User: The target is a DUF721 domain-containing protein from Azohydromonas, possibly just one domain of it, and the binder is a 94-residue minibinder.

Target sequence: MATTLPPALELSKVLNEHAALQRLTQRLRESNQRFEVATRILPAALRQQLRAGPVDGEGWTLLAPNAAVAAKLRQLLPRIEQHLRDAGFGDKRIRIHLQP

Starting binder: SDADLELLGFGPKEFREFLLALLDALRQIGGHFLPHFVDEETIRAARQLLRRVRRRARRTKNPRERRSYEEDIRALEKIVRLLERARRRARRRR

Predicted complex (target, then binder):
């Protein structure tokens, strides 16, 4: 009689697949959380032009539509970074990347 | 119960919540920006999970379990489509 339970190797594959997707979920959520905090101090018009980008061990990316917005963000960066630190998100650098 | 354990080592509620949480997070980021987050490992993982749940839906003789698997399949299909679309967009941006 054949067993319906998978071998131990099959269970390991399922756990790895779950872990990969859970890591993605965590990265998406963390990026959104950082975005909400970081942009709270910005004018609404500026916030509306920005988007959350990826987070990794080295930093967090904030996406700007063009160089003029990116330059404006760079001028505000010390205030944004302080606000993130005050909210408990001070562990990562902010990278500003262009996304048209 | 053993089938539920086999899927993730958790119950069916935990698996459903996992799928819905991922789908919600993907939708919140939005398809235009998802390419910044998605790689082949995650797409392969989503496709393999979809294959596994489809197989279990075909094997079960319990109609309640089958309906539950079918709901998970619908969620996973949406997840795979969003990830695959994001992958295609990433290729065009380079």
């Amino acid at each position: 009689m054949a067993t319906t339970l998978p071998p131990a190797l099959e269970l390991s594959k399922v756990l790895n697949e779950h872990a990969a997707l859970q890591r993605l979920t965590q990265r998406l959520r963390e990026s959104n959380q950082r975005f909400e905090v970081a942009t709270r101090i910005l004018p609404a018009a500026l916030r509306q032009q920005l988007r959350a980008g990826p987070v990794d061990g080295e930093g967090w990316t904030l996406l700007a539509p063009n160089a003029a917005v990116a330059a404006k963000l760079r001028q505000l960066l010390p205030r944004i970074e302080q606000h993130l630190r005050d909210a408990g998100f001070g562990d990562k650098r902010i990278r500003i990347h262009l996304q048209p | 119960s053993d089938a539920d354990l086999e899927l993730l080592g958790f119950g069916p509620k935990e698996f459903r919540e996992f799928l819905l949480a991922l789908l919600d997070a993907l939708r919140q980021i939005g398809g235009h920006f998802l390419p910044h987050f998605v790689d082949e490992e995650t797409i392969r993982a989503a496709r393999q999970l979809l294959r596994r749940v489809r197989r279990r839906a075909r094997r079960t003789k319990n109609p309640r379990e089958r309906r539950s698997y079918e709901e998970d399949i619908r969620a996973l299909e949406k997840i795979v489509r969003l990830l695959e679309r994001a992958r295609r967009r990433a290729r065009r941006r380079r």

What is the site like?

Advisor: Much of it is helical, running from target E10 to N32, with hydrophobic L21, L24 and L28 among charged and polar residues such as E17, H18, R23 and R27. Strands contribute R51, A52, G53, P54, L63 and Q99. Every structure and every change in binding described here is a computed prediction, with no measurement behind it.

User: Each trial makes a substitution in the reference, the best binder so far. What does R52K do in the binder's fourth helix?

Advisor: Predicted binding is essentially unchanged. R52 forms salt bridges with target E10 and E17 and rests against V14, whereas lysine retains only the E17 bridge. Keeping the positive charge seems to suffice in this design. The starting binder remains the reference.

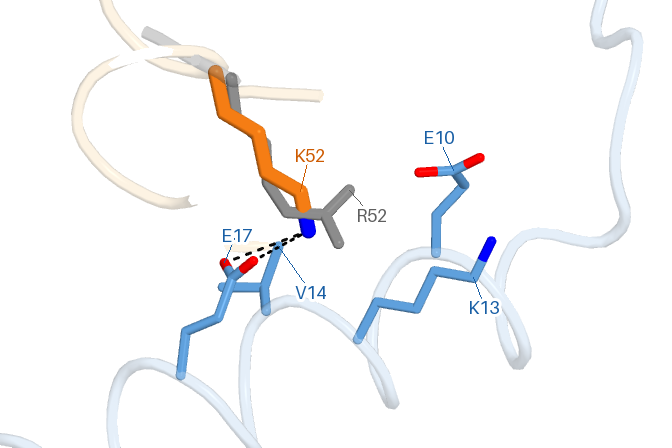
Binder R52K near target E10, K13, V14 and E17, with the old side chain gray, the new one orange and target residues blue. Dashes in these pictures mark polar contacts in a single prediction; only those that persist from model to model count as bonds in the text.

User: What about E41D, in the same helix?

Advisor: The modelled interface holds about level. Binder E41 lies against target A20 and pairs with R23. Aspartate, one carbon shorter, makes no lasting target contact, and binder L8 also loses target H18. The E41 salt bridge therefore appears dispensable, though nothing is gained and the reference stands.

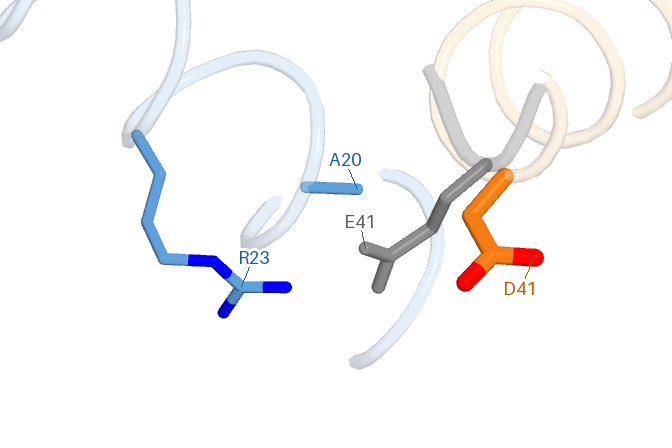
Binder E41D beside target A20 and R23.

User: How does I29L fare in the second helix?

Advisor: Predicted binding is sharply reduced. Binder I29 nestles against target L28 and N32, but with leucine no reliable binding arrangement emerges. The two side chains are equal in size and similarly hydrophobic, so the fit may depend on isoleucine branching closer to the backbone. I29 stays.

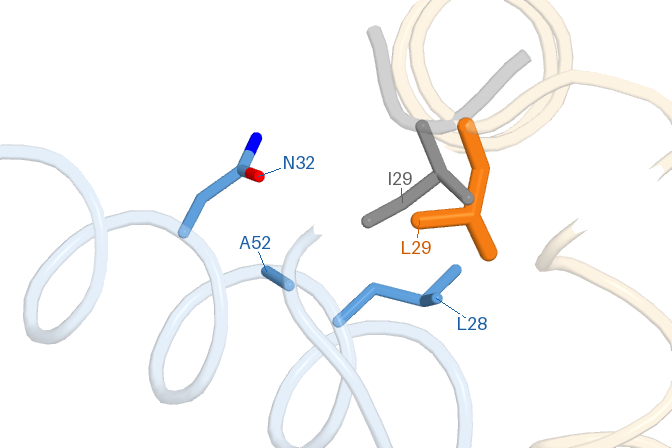
Binder I29L with target L28, N32 and A52.

User: And its neighbour, with Q28L?

Advisor: This variant underperforms badly in silico. Binder Q28 leans on target N32, while the leucine version cannot be placed on the target with confidence. A polar amide plausibly suits that polar neighbour better than a hydrocarbon does, although no hydrogen bond between them is evident. The reference keeps Q28.

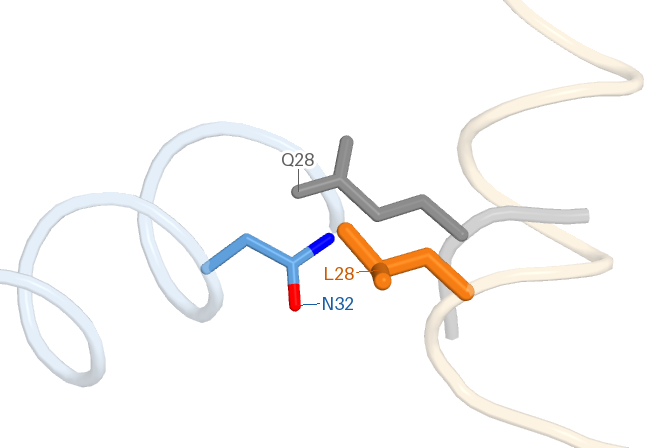
Binder Q28L next to target N32.

User: What happens with A45N in the fourth helix?

Advisor: The modelled interface deteriorates severely. Binder A45 sits against target E17 and L21, and asparagine leaves the complex without a dependable structure. A larger, polar group is probably hard to accommodate where a methyl group meets leucine, so alanine is retained.

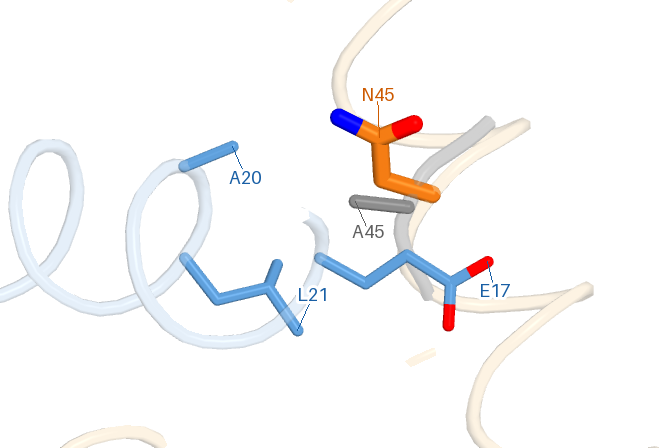
Binder A45N among target E17, A20 and L21.

User: What comes of E6D in the first helix?

Advisor: There is a large drop in predicted binding. Neither glutamate nor aspartate here touches the target consistently. Elsewhere, binder I29 gains target A52, but binder F18 loses H18, A46 loses L21 and R52 loses its bridge to E10. Local contacts do not explain this; aspartate's weaker preference for helices is one possible cause. E6 is kept.

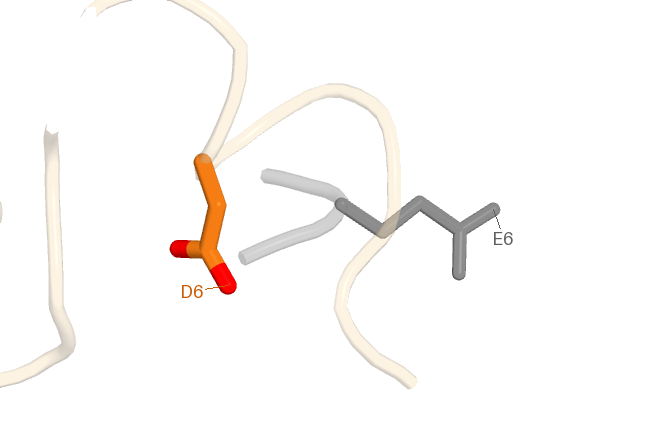
Binder E6D, with the old binder overlaid on the new pose and no target residue near enough to draw.

User: How does F18Y go in the second helix?

Advisor: It underperforms the reference by a wide margin in silico. Binder F18 is cradled by target H18, L21 and Q22, of which tyrosine keeps only L21. The binder shifts, and its L8 loses target H18 while its R52 loses the E10 bridge. The added hydroxyl seems to fit this spot poorly, and phenylalanine stays.

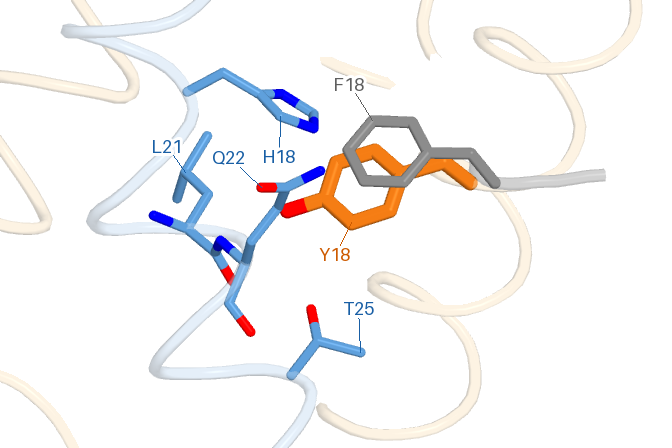
Binder F18Y with target H18, L21, Q22 and T25.

User: Back at binder position 45, what does A45E do?

Advisor: Predicted binding is reduced. Where alanine touches target E17 and L21, glutamate contacts H18 through L21 and hydrogen-bonds to the backbone of A19, A20 and L21. The binder moves, making new contacts with target V14, L15 and L24, but its F18 loses H18 and L21, and its L8 loses H18. Together with A45N, this suggests that the original fit needs a small side chain. The reference is unaltered.

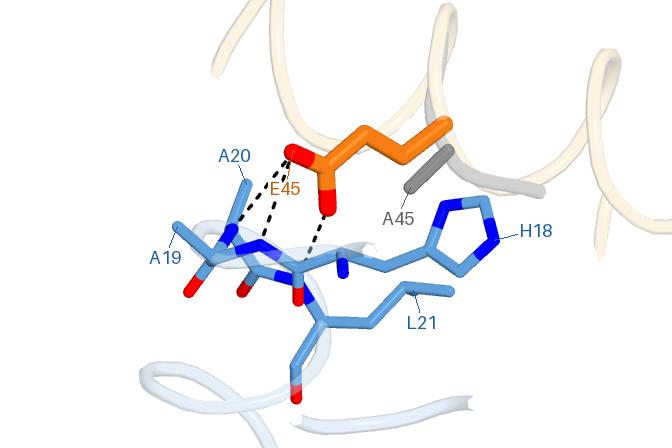
Binder A45E near target H18, A19, A20 and L21, with the old binder overlaid on the new pose.

User: What about F37W in the third helix?

Advisor: The modelled interface deteriorates greatly. Binder F37 lies among target L28, S31, G53 and P54, with a backbone hydrogen bond to R27. Tryptophan keeps these and adds packing against L24 and R27. However, the binder shifts, and its L8, L22 and A25 lose target H18, T25 and L28, respectively. The larger ring may win local contact at the expense of the wider fit. F37 remains.

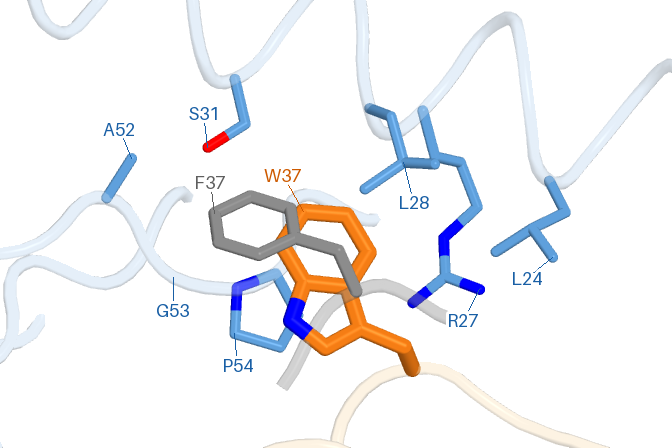
Binder F37W with target L24, R27, L28, S31, A52, G53 and P54.

User: And H32D, in the loop after the second helix?

Advisor: Predicted binding is improved. Binder H32 hydrogen-bonds to target Q99, whereas aspartate only grazes it, so the direct contacts do not account for the gain. A negative charge may suit the neighbourhood of target R51, or aspartate may favor the loop's shape. H32D becomes the reference.

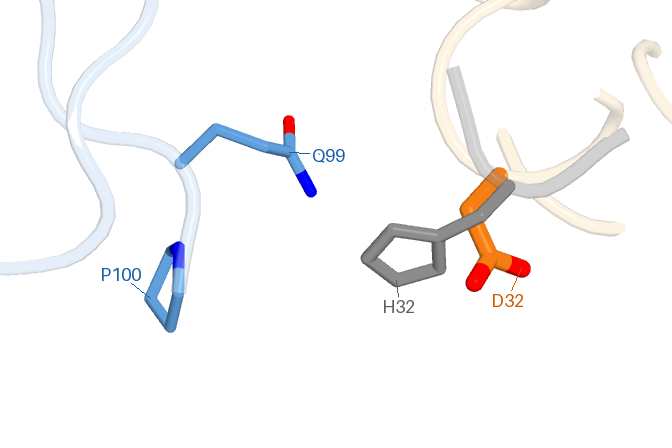
Binder H32D beside target Q99 and P100.

User: What does K61R do, in a later binder loop?

Advisor: It performs about like the reference in silico. Neither lysine nor arginine has a stable contact with the target, and the charge is conserved, so little change is reasonable. It is not carried forward.

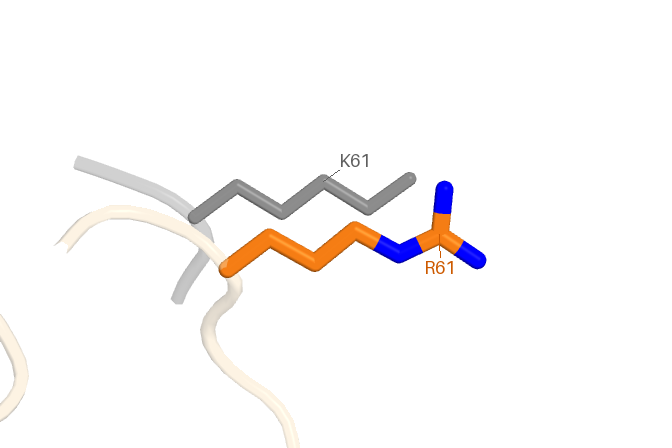
Binder K61R, with no target residue within drawing range.

User: How does F18Y behave with D32 in place?

Advisor: Again, predicted binding falls steeply. This time tyrosine keeps target H18 and Q22 and hydrogen-bonds to the Q22 backbone, but loses L21. In both trials it preserves only part of phenylalanine's packing, and the new hydrogen bond evidently does not compensate. The reference is still H32D.

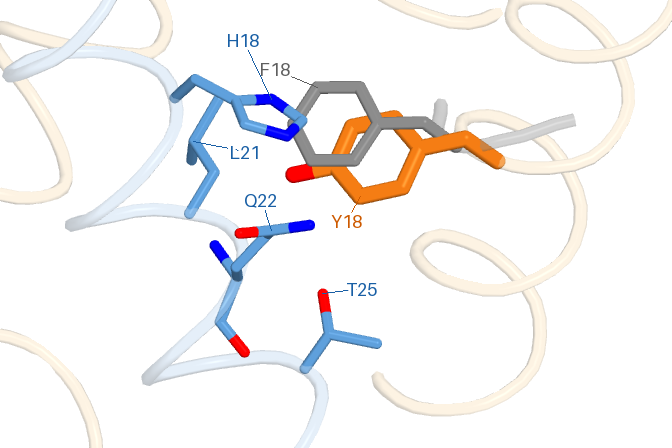
Binder F18Y in the H32D background, with target H18, L21, Q22 and T25.

User: What is the result of T42W in the fourth helix?

Advisor: The modelled interface deteriorates drastically. Binder T42 rests on target L24, and with tryptophan there is no trustworthy model of the complex. The large ring probably cannot fit the space that threonine occupies. T42 is retained.

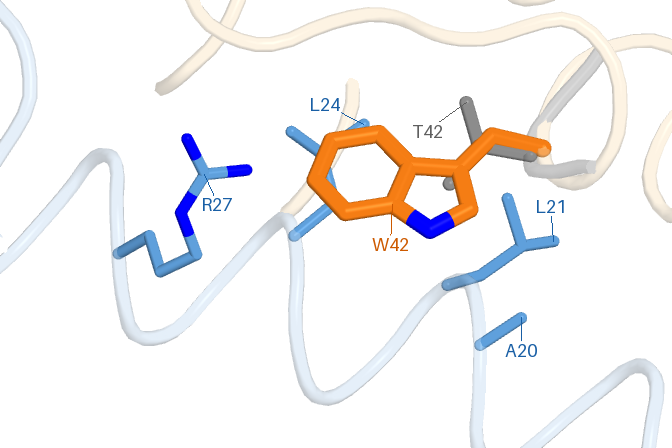
Binder T42W near target A20, L21, L24 and R27, with the variant overlaid on the earlier design's pose.

User: And L22F in the second helix?

Advisor: In silico, it underperforms heavily. Binder L22 fits against target L21, L24 and T25, while the phenylalanine variant finds no convincing placement. Hydrophobicity alone appears insufficient, perhaps because a rigid ring cannot follow the surface that leucine matches. Leucine stays.

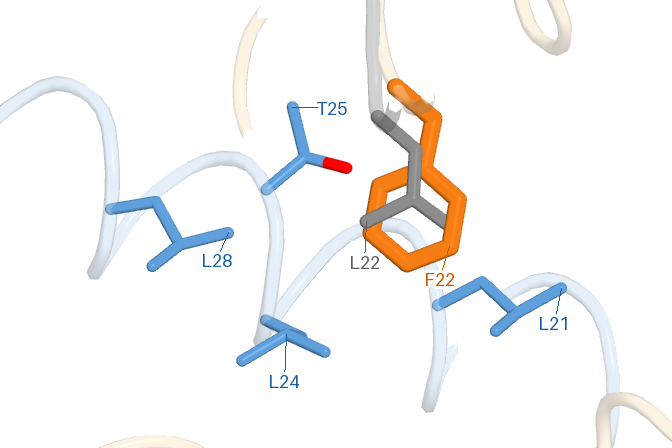
Binder L22F among target L21, L24, T25 and L28.

User: What happens with F33V in the third helix?

Advisor: The modelled interface improves. Valine touches the same target residues as phenylalanine: R51, L63 and Q99. Around it, binder D32 gains a salt bridge with R51 and F37 gains packing against R27, while I29 loses N32. The smaller side chain may let this region settle so that the aspartate reaches the arginine. H32D/F33V is now the reference.

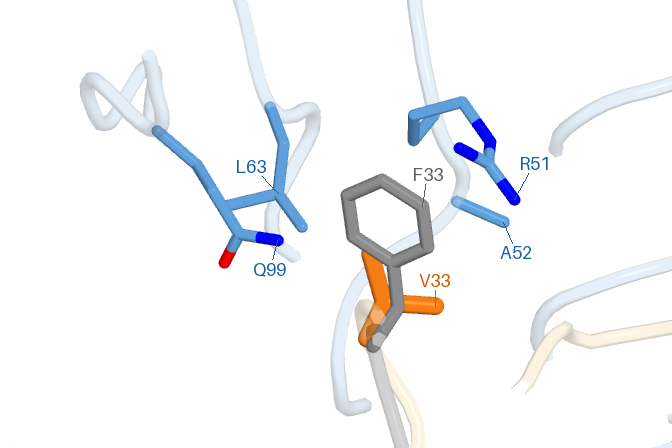
Binder F33V with target R51, A52, L63 and Q99.

User: How about A25L in the second helix?

Advisor: Predicted binding stays about the same. Binder A25 touches target L28, and leucine extends to T25 and R29 as well. Meanwhile, binder L26 loses target L28, Q28 loses N32 and A45 loses L21. The gains and losses seem to cancel, and the substitution is not adopted.

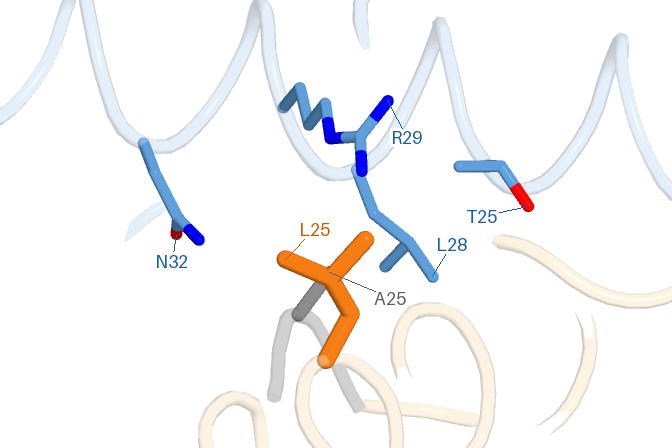
Binder A25L near target T25, L28, R29 and N32.

User: What does K61R do on this reference?

Advisor: The modelled interface is again effectively unchanged. Both side chains still lack any persistent target contact, consistent with a position outside the interface. K61 remains.

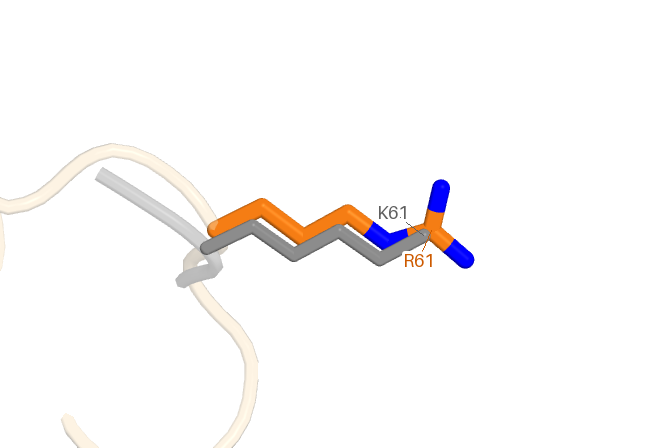
Binder K61R in the H32D/F33V background, with no target residue close enough to show.

User: And R52K on this reference?

Advisor: Here predicted binding is reduced. As before, lysine keeps the bridge to target E17 and gives up E10 and V14. The same local loss was tolerated in the starting binder, and these contacts do not explain the difference. A substitution that is neutral in one design need not be neutral in another. R52 stays.

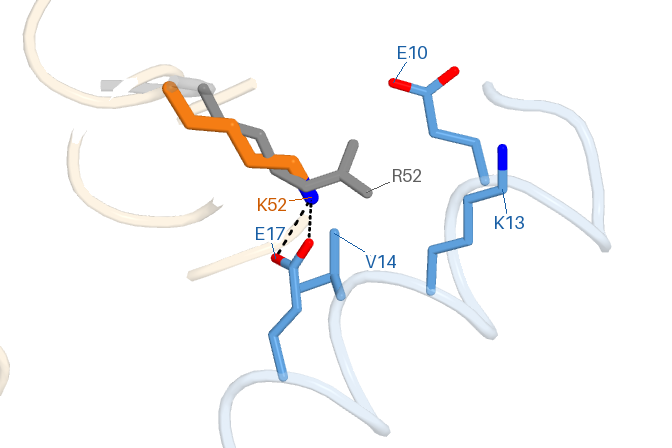
Binder R52K in the H32D/F33V background, with target E10, K13, V14 and E17.

User: Which design is best overall?

Advisor: H32D/F33V, which far outperforms the starting binder in silico and has a confidently modelled interface.

Final binder: SDADLELLGFGPKEFREFLLALLDALRQIGGDVLPHFVDEETIRAARQLLRRVRRRARRTKNPRERRSYEEDIRALEKIVRLLERARRRARRRR

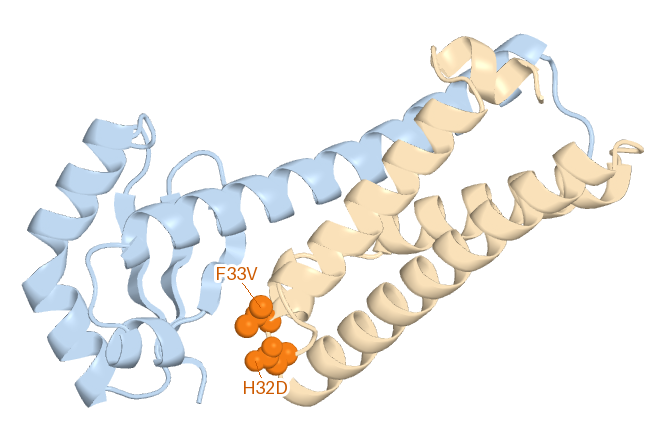
The whole final complex, with the target pale blue, the binder pale orange and side chains that differ from the start as orange spheres.

User: So what does this target want from a binder?

Advisor: The predictions favor closely fitted hydrophobic side chains along the target's helical surface: binder F18 against H18, L21 and Q22, L22 against L21, L24 and T25, and I29 against L28. Phenylalanine at binder position 37 joins that surface to target G53 and P54. They also favor compact residues at binder T42 and A45, facing target L24 and L21, and polar Q28 beside target N32.

Toward the strands, the preferred pair is binder D32 and V33. In the final model, the aspartate bridges to target R51 and makes a backbone hydrogen bond with Q99, while the valine meets R51, L63 and Q99. Valine is only tried alongside D32, so its benefit alone is unknown. At the other end, arginine at binder position 52 is preferred for engaging both E10 and E17. Binder positions 25, 41 and 61 tolerate the substitutions tried.

The predictions argue against added bulk at binder positions 22, 37, 42 and 45, tyrosine at 18, leucine at 28 or 29, and aspartate at 6, even though that position lacks a steady target contact. Extra local contacts are a poor trade when they disturb the fit across the rest of the site.